# Side-chain swaps in an antibody Fv against ribosomal protein uL18

The target is large ribosomal subunit protein uL18 from Desulforamulus reducens.

Target sequence: MLTKPDRKAIRAKRRRRVRNKILGTAARPRLNVFRSLNNMYAQLIDDETGVTVVAASTLSPELKETFKNGGNVEAAKAVGDLVGKLALEKGIKEVVFDRAGYLYHGRVKALAEAAREAGLDF

Starting Fv, numbered sequentially along each chain: VH: EVQLLESGGGLVQPGGSLRLSCAASGFIFNYFGESWVRQAPGKGLEWVSTIMEGFEASYDAESVKGRFTISRDNSKNTLYLQMNSLRAEDTAVYYCAKSPTGLGSGSSLALLDPWGQGTLVTVSS VL: QSALTQPRSVSGSPGQSVTISCTGTRSLVDEDNFVSWYQQHPGKAPKVIIYDNSKRPSGVPDRFSGSKSGNTASLTISGLQAEDEADYYCSASEGEKILFGGGTKVTVL

The predicted pose of the binder on its target:
């Protein structure tokens, strides 16, 4: 069993912050998404330690040369596929999806579905 | 508790350089982006630069583009701002700040929590 | 030069309500562009009091409320108290850029 910081104090502090609805763990990280005008971002977060365990974006080396503009559905699919594959390489299969207040359509949906197709369970 | 502490401010001549540091402390923080925000004496808040944790991507305000470089050293849990070609209008208190959890956690980059206490940079002849 | 416009000042007597507007050029029309509000007392760092347009962090009194409609966000302080005298800034993003309003000084009479 990994030794973790004071879990009660960490949880209390997290609850007092502006974001505490959906929490990930090392075993089941939070799949977090962010979209901007020209890019798409995904990360897997262990909220108990505050660590991003996997990250992928349209700026990742694997995708940077493929998409001149990462603000589209095809780029979002590629990010979802990449984050899913990187997660599986680290032995992470189960995640908690956090659509982050975005509506579940377009790029957010495309990313999530591609991550699921890559093998993530959520 | 996650805390941010800026350092490296001081008096510098126009055309000079400074490197600001922002040391984070605490067991857990869920940050996606780290930002520098400045406030000239008697003025409002002005965004300077943002780095996206885990993506190795950064974005600068037009007023500092090409002169300032944001960076991060994860092994030291420290954010940096390298400021070159300083001008009098760069005089300000510089704050570091972070998003509490990934940028898409129901918030924009404009949600900054926590903030450091600031470090003063004075650019004067 | 702020892309978000706020009044320079508002004032009210203890117990009254004041409302601070924050109007973008077109940036706040996007429903995914969430507004934050910051309180800053003299000599202190800013502190978030409203996020996601209308949510309060734990520890912020419920007399602070926020809303966003169209291209305008609003912060309302009800039951105004002396400690509410401070500068208030709205903030939002445009792409990867962070926008701040010019700030509003709240004076308690």
């Amino acid at each position: 069993m990994l030794t973790k910081p004071d879990r009660k104090a960490i949880r209390a502090k997290r609850r007092r912050r502006v974001r505490n609805k959906i929490l990930g763990t090392a075993a089941r990280p939070r799949l977090n998404v962010f979209r901007s005008l020209n890019n798409m971002y995904a990360q897997l977060i262990d909220d108990e330690t505050g660590v991003t365990v996997v990250a992928a974006s349209t700026l990742s080396p694997e995708l940077k040369e493929t998409f001149k503009n990462g603000g589209n559905v095809e780029a979002a699919k590629a990010v979802g596929d990449l984050v899913g594959k990187l997660a599986l390489e680290k032995g992470i299969k189960e995640v908690v999806f956090d659509r982050a207040g975005y509506l579940y359509h377009g790029r957010v949906k495309a990313l999530a579905e591609a991550a699921r197709e890559a093998g993530l369970d959520f | 508790e996650v805390q941010l502490l800026e350092s490296g401010g001081g008096l510098v001549q126009p055309g000079g350089s400074l490197r600001l540091s922002c040391a984070a402390s605490g067991f857990i923080f869920n940050y996606f982006g780290e930002s520098w925000v400045r406030q000239a004496p008697g003025k409002g808040l002005e965004w300077v630069s943002t780095i996206m944790e885990g993506f190795e991507a950064s974005y600068d305000a037009e007023s500092v583009k090409g002169r300032f470089t944001i960076s991060r050293d994860n092994s030291k849990n420290t954010l940096y701002l390298q400021m070159n070609s300083l001008r009098a209008e760069d005089t300000a208190v510089y704050y570091c700040a972070k998003s509490p959890t990934g940028l898409g956690s129901g918030s924009s980059l404009a949600l900054l929590d926590p903030w450091g206490q600031g470090t003063l940079v004075t650019v004067s002849s | 030069q702020s892309a978000l416009t706020q009044p320079r000042s508002v004032s009210g007597s203890p117990g009254q309500s004041v409302t601070i507007s924050c109007t973008g050029t077109r940036s706040l029309v996007d429903e995914d562009n969430f507004v934050s509000w910051y309180q800053q007392h003299p000599g202190k760092a800013p502190k978030v009091i409203i996020y996601d347009n209308s949510k309060r962090p734990s520890g912020v009194p419920d007399r602070f409320s926020g809303s966003k409609s169209g291209n305008t966000a609003s912060l309302t302080i009800s039951g105004l108290q002396a400690e509410d005298e401070a500068d208030y800034y709205c903030s939002a993003s445009e792409g990867e850029k962070i926008l701040f309003g010019g700030g509003t000084k709240v004076t308690v009479l």

All structures and effects on binding are computed predictions, not measurements.

## Trial 1

The heavy Asn30Tyr/Phe55Met/Thr101Glu variant is compared with the starting design, the first incumbent, and its predicted binding is worse. It cannot be placed reliably on the target, so its contacts are unknown. Heavy Asn30 and Thr101 make only marginal contact beforehand, whereas Phe55 lies against target Tyr41, Ala42, Gln43 and Ala55 to Ser57. Losing that broad aromatic face is a plausible cause, though no swap is isolated.

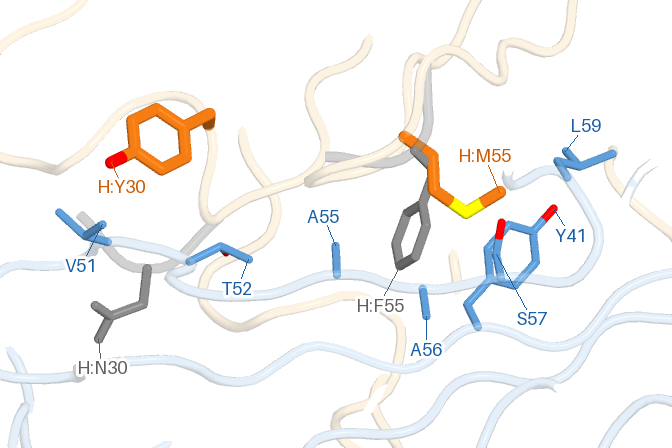
Heavy Phe55Met and Asn30Tyr, laid onto the earlier pose near target Tyr41, Thr52 and Ala55 to Ser57, with old side chains gray, new ones orange and target residues blue. Throughout, dashed lines are the polar contacts of just the one model drawn; only those that persist from model to model count as bonds in the text.

## Trial 2

Against the incumbent, heavy Phe29Glu confers greatly improved predicted binding and is carried forward. In CDR-H1, Phe29 grazes target Thr49 to Val51, while Glu29 lies loosely beside target Arg14 and Arg16. The Fv repositions, and heavy Thr101 now hydrogen bonds to target Arg30 and packs against Asn32 and Ile45. Heavy Phe32 leaves target Gln43, and light Tyr51 loses its bond to the target Val18 backbone. No salt bridge appears at Glu29, so the gain may reflect longer-range attraction to the arginines, the new pose, or both.

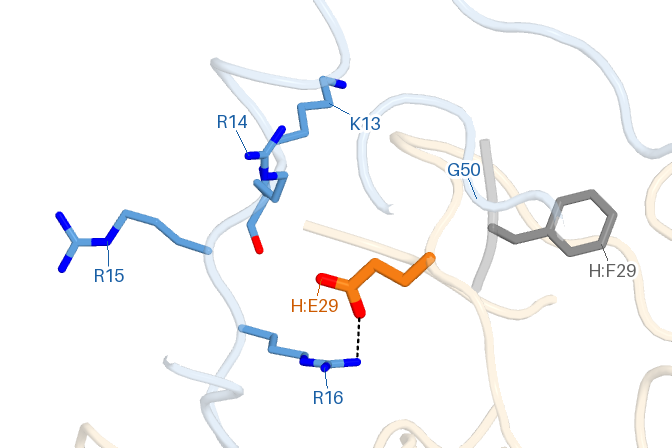
Heavy Phe29Glu with target Lys13, Arg14, Arg15, Arg16 and Gly50.

## Trial 3

The heavy Gly106Ser variant is predicted to bind worse and is dropped. In CDR-H3, Gly106 forms a backbone-to-backbone hydrogen bond with target Val33, while Ser106 only brushes target Ala100 and Gly101. In the altered pose, new contacts with target Asn32 and Tyr102 accompany lost ones with Ile45, Arg30 and Val18. Glycine may permit a close approach to the target strand that even a small side chain disturbs.

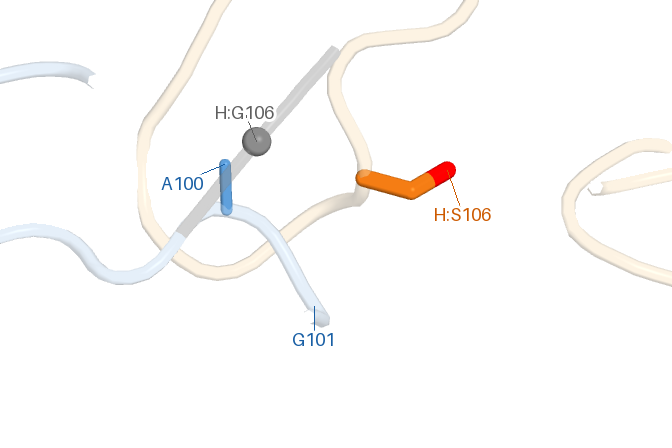
Heavy Gly106Ser beside target Ala100 and Gly101, with the old binder laid onto the new pose.

## Trial 4

Heavy Glu53Ile/Leu109Phe with light Pro57Leu is set against the incumbent, and its computed binding is inferior. Heavy residue 53 stays at the fringe of target Gln43, and heavy 109 rests on target Phe34 either way. The clearest change is in CDR-L2, where Pro57 packs against target Arg17 and Val18 but Leu57 finds no lasting partner. Heavy Pro100 and Leu111 also leave Val18 as the pose moves. The compact proline ring may fit this site better, but the swaps cannot be separated.

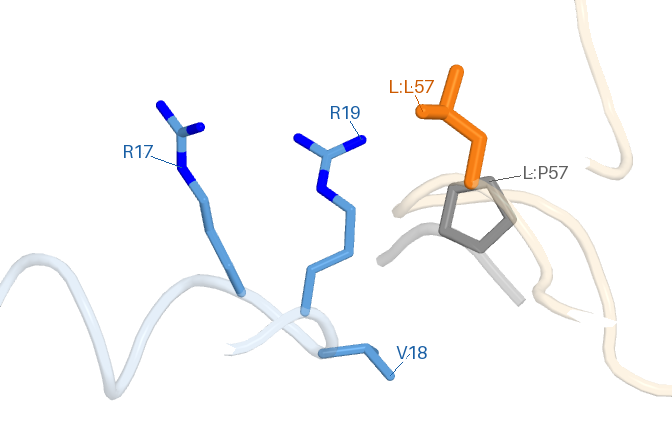
Light Pro57Leu with target Arg17, Val18 and Arg19.

## Trial 5

The heavy Leu103Phe variant is judged equivalent in predicted binding, and the incumbent stays. Leu103, in CDR-H3, packs against target Asn20 and Lys21, whereas Phe103 bonds through its backbone to target Asp98. The pose changes, bringing heavy Ile28 onto target Thr49 while contacts with target Val18, Arg30 and Leu103 lapse. The ring gains no packing of its own, suggesting that extra bulk offers little here.

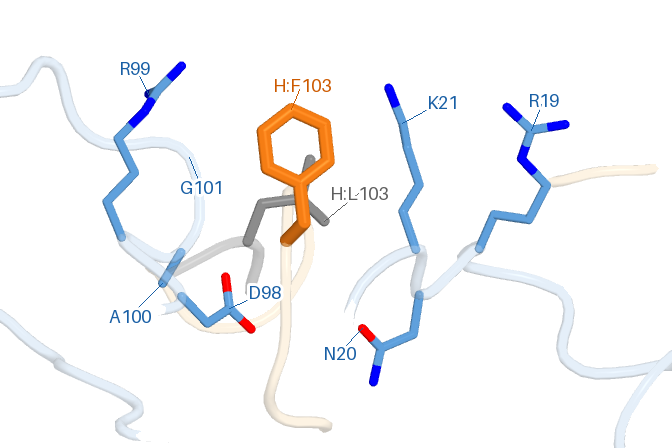
Heavy Leu103Phe with target Arg19 to Lys21 and Asp98 to Gly101.

## Trial 6

Against the incumbent, heavy Asn30Lys/Gly102Tyr/Gly104Tyr confers sharply diminished predicted binding. Lys30 still touches target Ile45 but lacks the hydrogen bonds from Asn30 to target Gly50 and Thr52. The two glycines bond through their backbones, Gly102 to target Asn20, Arg30 and Asn32, and Gly104 to Val33. The tyrosines instead lean on target Arg19 and Ala100, and the displaced heavy chain loses packing on Val18. Large rings probably keep CDR-H3 off the strand, and lysine may be unwelcome on so basic a target.

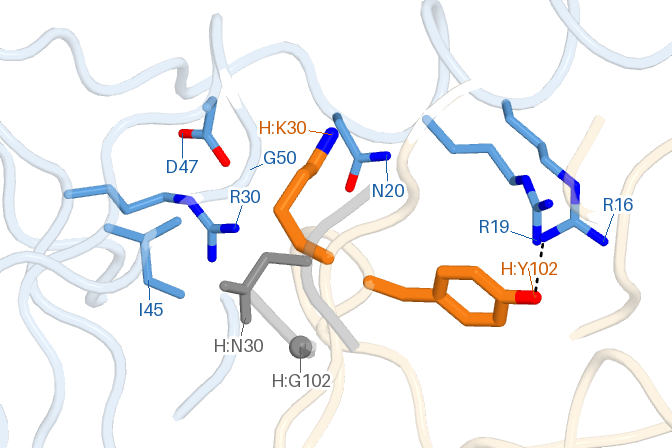
Heavy Asn30Lys and Gly102Tyr with target Arg19, Asn20, Arg30, Ile45 and Gly50.

## Trial 7

The light Phe34Thr variant is expected to bind about equally, and it is not kept. In CDR-L1, Phe34 packs against target Leu103, and the shorter threonine has no persistent contact. Heavy Pro100 also loses target Val18, and heavy Gly102 its bond to target Arg30. All of these contacts appear dispensable here, which cautions against blaming them for other outcomes.

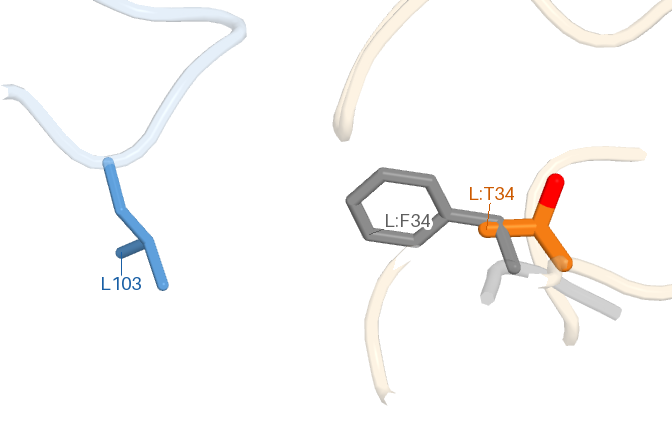
Light Phe34Thr with target Leu103.

## Trial 8

The heavy Pro100Ser/Thr101Leu/Gly106Ile variant is set against the incumbent, and its modelled binding is far inferior. Ser100 gives up the proline's packing on target Val18. Leu101 has no hydroxyl to bond with target Arg30 and merely skims Asn32 and Ile45, while Ile106 loses the backbone bond to target Val33. Light Glu96 gains packing on target Ser36 in the new pose, but several CDR-H3 anchors have gone together. The result agrees with the earlier cost of replacing Gly106, without showing each swap's share.

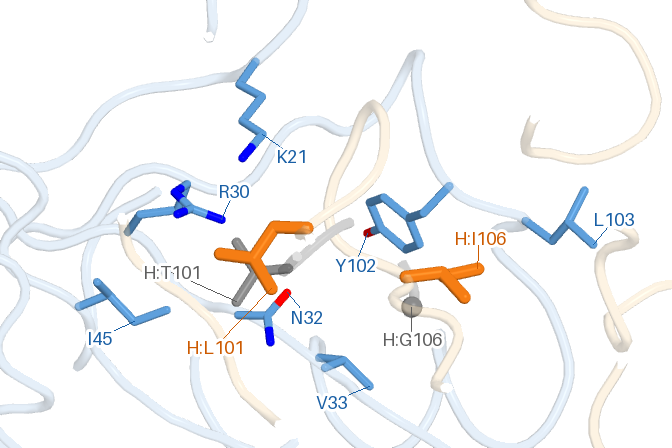
Heavy Thr101Leu and Gly106Ile with target Arg30, Asn32, Val33, Ile45 and Tyr102.

## Trial 9

The heavy Asn30Ala/Gly54Asn/Leu103Pro variant is judged far better in predicted binding and becomes the incumbent. Ala30 keeps the packing on target Ile45 and Gly50 but gives up the asparagine's hydrogen bonds. In CDR-H2, where Gly54 hardly reaches target Ala55, Asn54 packs against and hydrogen bonds to target Thr52, taking over a partner of Asn30. Pro103 retains target Asn20, though not Lys21, and may stiffen the glycine-rich CDR-H3.

Elsewhere, heavy Ser105 gains packing on target Tyr102, while heavy Met52 leaves target Phe34 and heavy Tyr59 loses its bond to target Tyr41. The credit belongs to the swaps as a set.

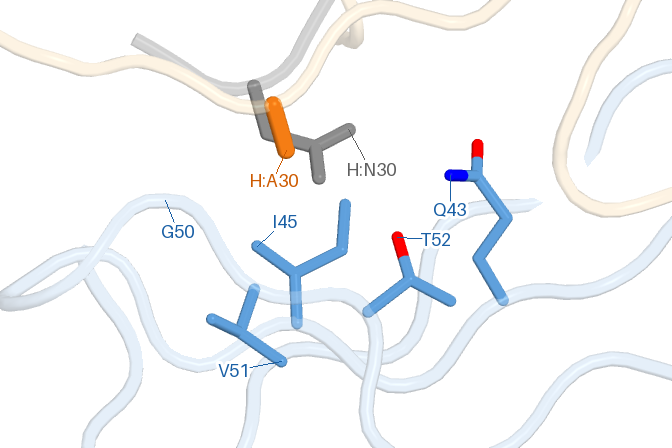
Heavy Asn30Ala with target Gln43, Ile45 and Gly50 to Thr52.

## Trial 10

Against the incumbent, heavy Glu29Leu confers much weaker predicted binding. Glu29 only grazes target Arg15 and Gly50, yet with leucine no dependable pose emerges. Direct contacts do not explain so large an effect. Since both phenylalanine and leucine fare far worse than glutamate, this position probably favors a charged or polar side chain near the target's arginine-rich helix.

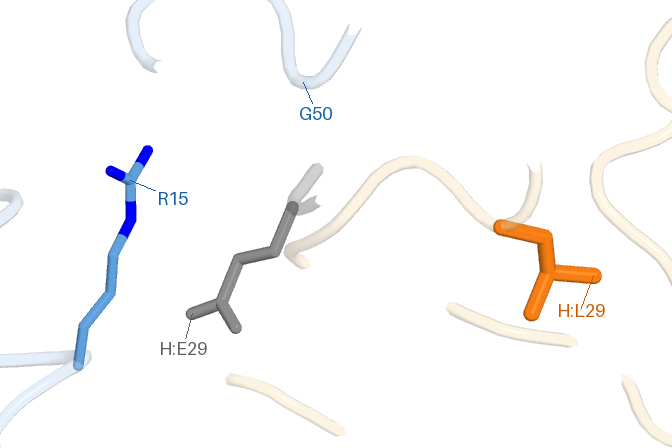
Heavy Glu29Leu near target Arg15 and Gly50, with the variant laid onto the earlier pose.

## Trial 11

Heavy Gly102Ser/Ser107Asp with light Ser58Asp is predicted to bind worse, and the incumbent stands. Ser102 lacks the glycine's backbone bonds to target Arg30 and Asn32. Asp107 engages more than the serine it replaces, bonding to target Asn32 and packing on Phe34. Light Asp58, however, loses the backbone bond and packing between Ser58 and target Arg17.

In the rearranged complex, heavy Tyr59 regains target Tyr41 and heavy Thr101 and Pro103 add contacts with Arg30, but heavy Asp113 loses its salt bridge to Arg17. Added negative charge seems insufficient when established anchors are disturbed.

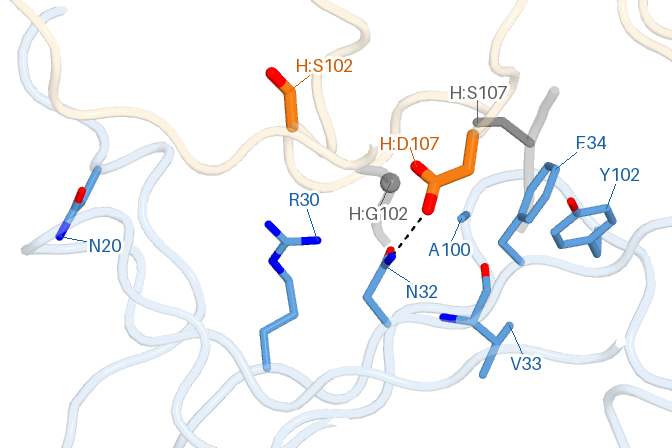
Heavy Ser107Asp and Gly102Ser with target Arg30, Asn32, Val33 and Phe34.

## Trial 12

The heavy Gly104Met variant is set against the incumbent, and its predicted binding is indistinguishable, so the glycine stays. Met104 loses the backbone bond to target Val33 and settles on nothing else. As the Fv moves, CDR-H3 also sheds contacts with target Asn20, Asn32 and Tyr102. Light Asp30 gains a salt bridge to target Arg35 and light Asp32 packs on Tyr102, which may compensate.

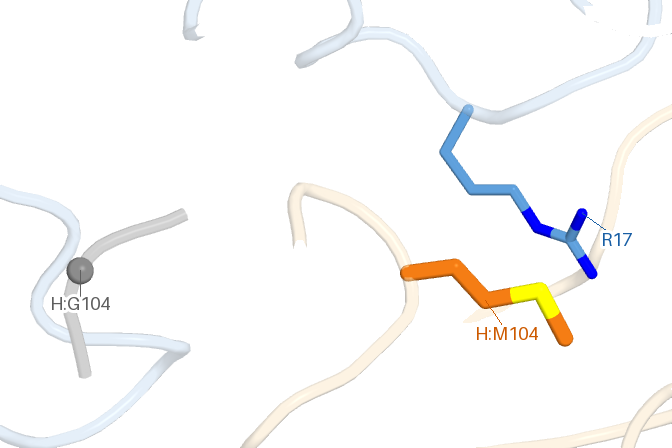
Heavy Gly104Met and target Arg17, with the old binder laid onto the new pose.

## Trial 13

Heavy Thr101Ile/Gly104Tyr with light Phe34Leu is judged far worse in predicted binding and is dropped. Ile101 keeps target Ile45 but loses the threonine's packing on Asn32 and its hydrogen bond to Arg30. Tyr104 forfeits the bond to target Val33, and light Leu34 loses a faint contact with target Arg35. The pose moves, separating heavy Ala30, Gly102 and Pro103 from target Gly50, Asn32 and Asn20, respectively. Because heavy 104 and light 34 have each tolerated a swap, the missing hydroxyl is a reasonable suspect, though the tyrosine ring may also contribute.

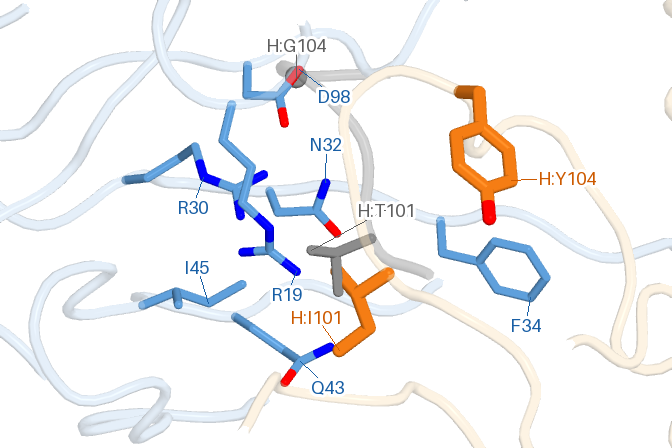
Heavy Thr101Ile and Gly104Tyr with target Arg30, Asn32, Phe34 and Ile45.

## Trial 14

Against the incumbent, heavy Ile28Tyr/Glu29Gln/Ala30Val confers diminished predicted binding and is not kept. Tyr28 packs on target Gly50, which isoleucine scarcely reaches, and Val30 adds target Val51 to the alanine's partners. Gln29 is neutral and loses the glancing contacts with target Arg15 and Gly50. Although heavy Ser107 gains a backbone bond to target Tyr102, the shifted CDR-H3 loses contacts with Asn32 and Asn20. The missing charge, the bulkier CDR-H1, or both may be responsible.

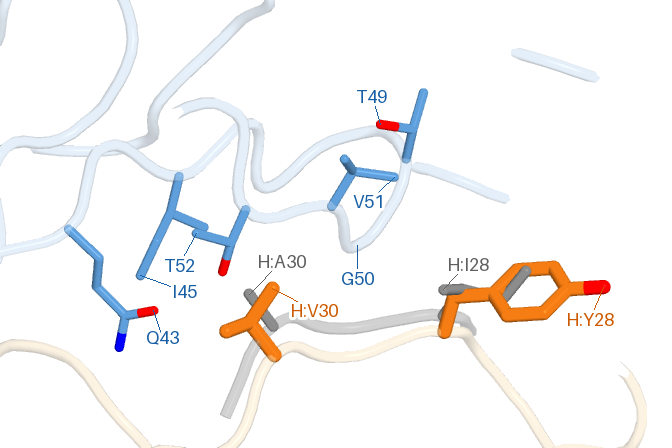
Heavy Ala30Val and Ile28Tyr with target Ile45 and Thr49 to Thr52.

## Final design

The best design is the trial 9 variant, carrying heavy Phe29Glu/Asn30Ala/Gly54Asn/Leu103Pro and an unchanged light chain. Its interface is modelled with confidence, and it is predicted to bind far better than the start.

Final sequence: VH: EVQLLESGGGLVQPGGSLRLSCAASGFIEAYFGESWVRQAPGKGLEWVSTIMENFEASYDAESVKGRFTISRDNSKNTLYLQMNSLRAEDTAVYYCAKSPTGPGSGSSLALLDPWGQGTLVTVSS VL: QSALTQPRSVSGSPGQSVTISCTGTRSLVDEDNFVSWYQQHPGKAPKVIIYDNSKRPSGVPDRFSGSKSGNTASLTISGLQAEDEADYYCSASEGEKILFGGGTKVTVL

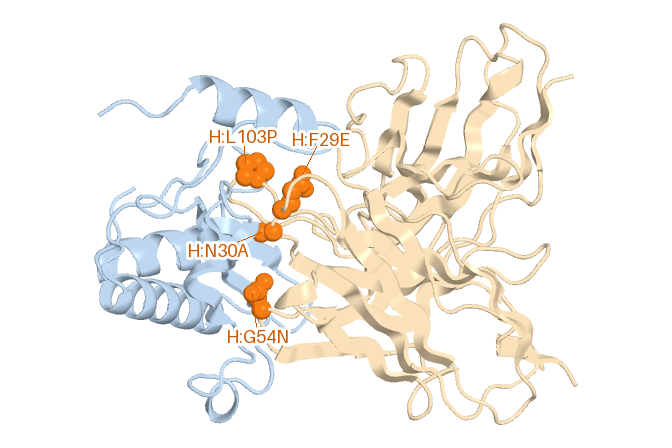
The final complex, with the target pale blue, the binder pale orange and side chains that differ from the start as orange spheres.

## What the target favors

The predictions favor a slim CDR-H3 lying along target Arg30 to Val33. Heavy Thr101 offers a hydroxyl to Arg30 and a methyl for packing, while Gly102 and Gly104 bond through their backbones. Heavy Gly106 is best retained, although Gly104 tolerates methionine. The best-supported single choice is glutamate at heavy 29, near the target's basic helix. Small Ala30, hydrogen-bonding Asn54 and rigid Pro103 in the heavy chain are favored as a group.

Around this core, the modelled interface places aromatic heavy Phe32 and Phe55 on the surface around target Tyr41, and compact light Pro57 and Ser58 at target Arg17 and Val18. Acidic heavy Asp113 and light Asp32 pair with target Arg17 and Arg35, and light Glu96 bonds to target Ser36, Asn39 and Tyr41. None of these is tested alone.

The predictions argue against a hydrophobic residue at heavy 29 and a side chain at heavy 106. On the weaker evidence of combined swaps, they also disfavor replacing heavy Thr101 or Gly102 and crowding CDR-H3 with tyrosines.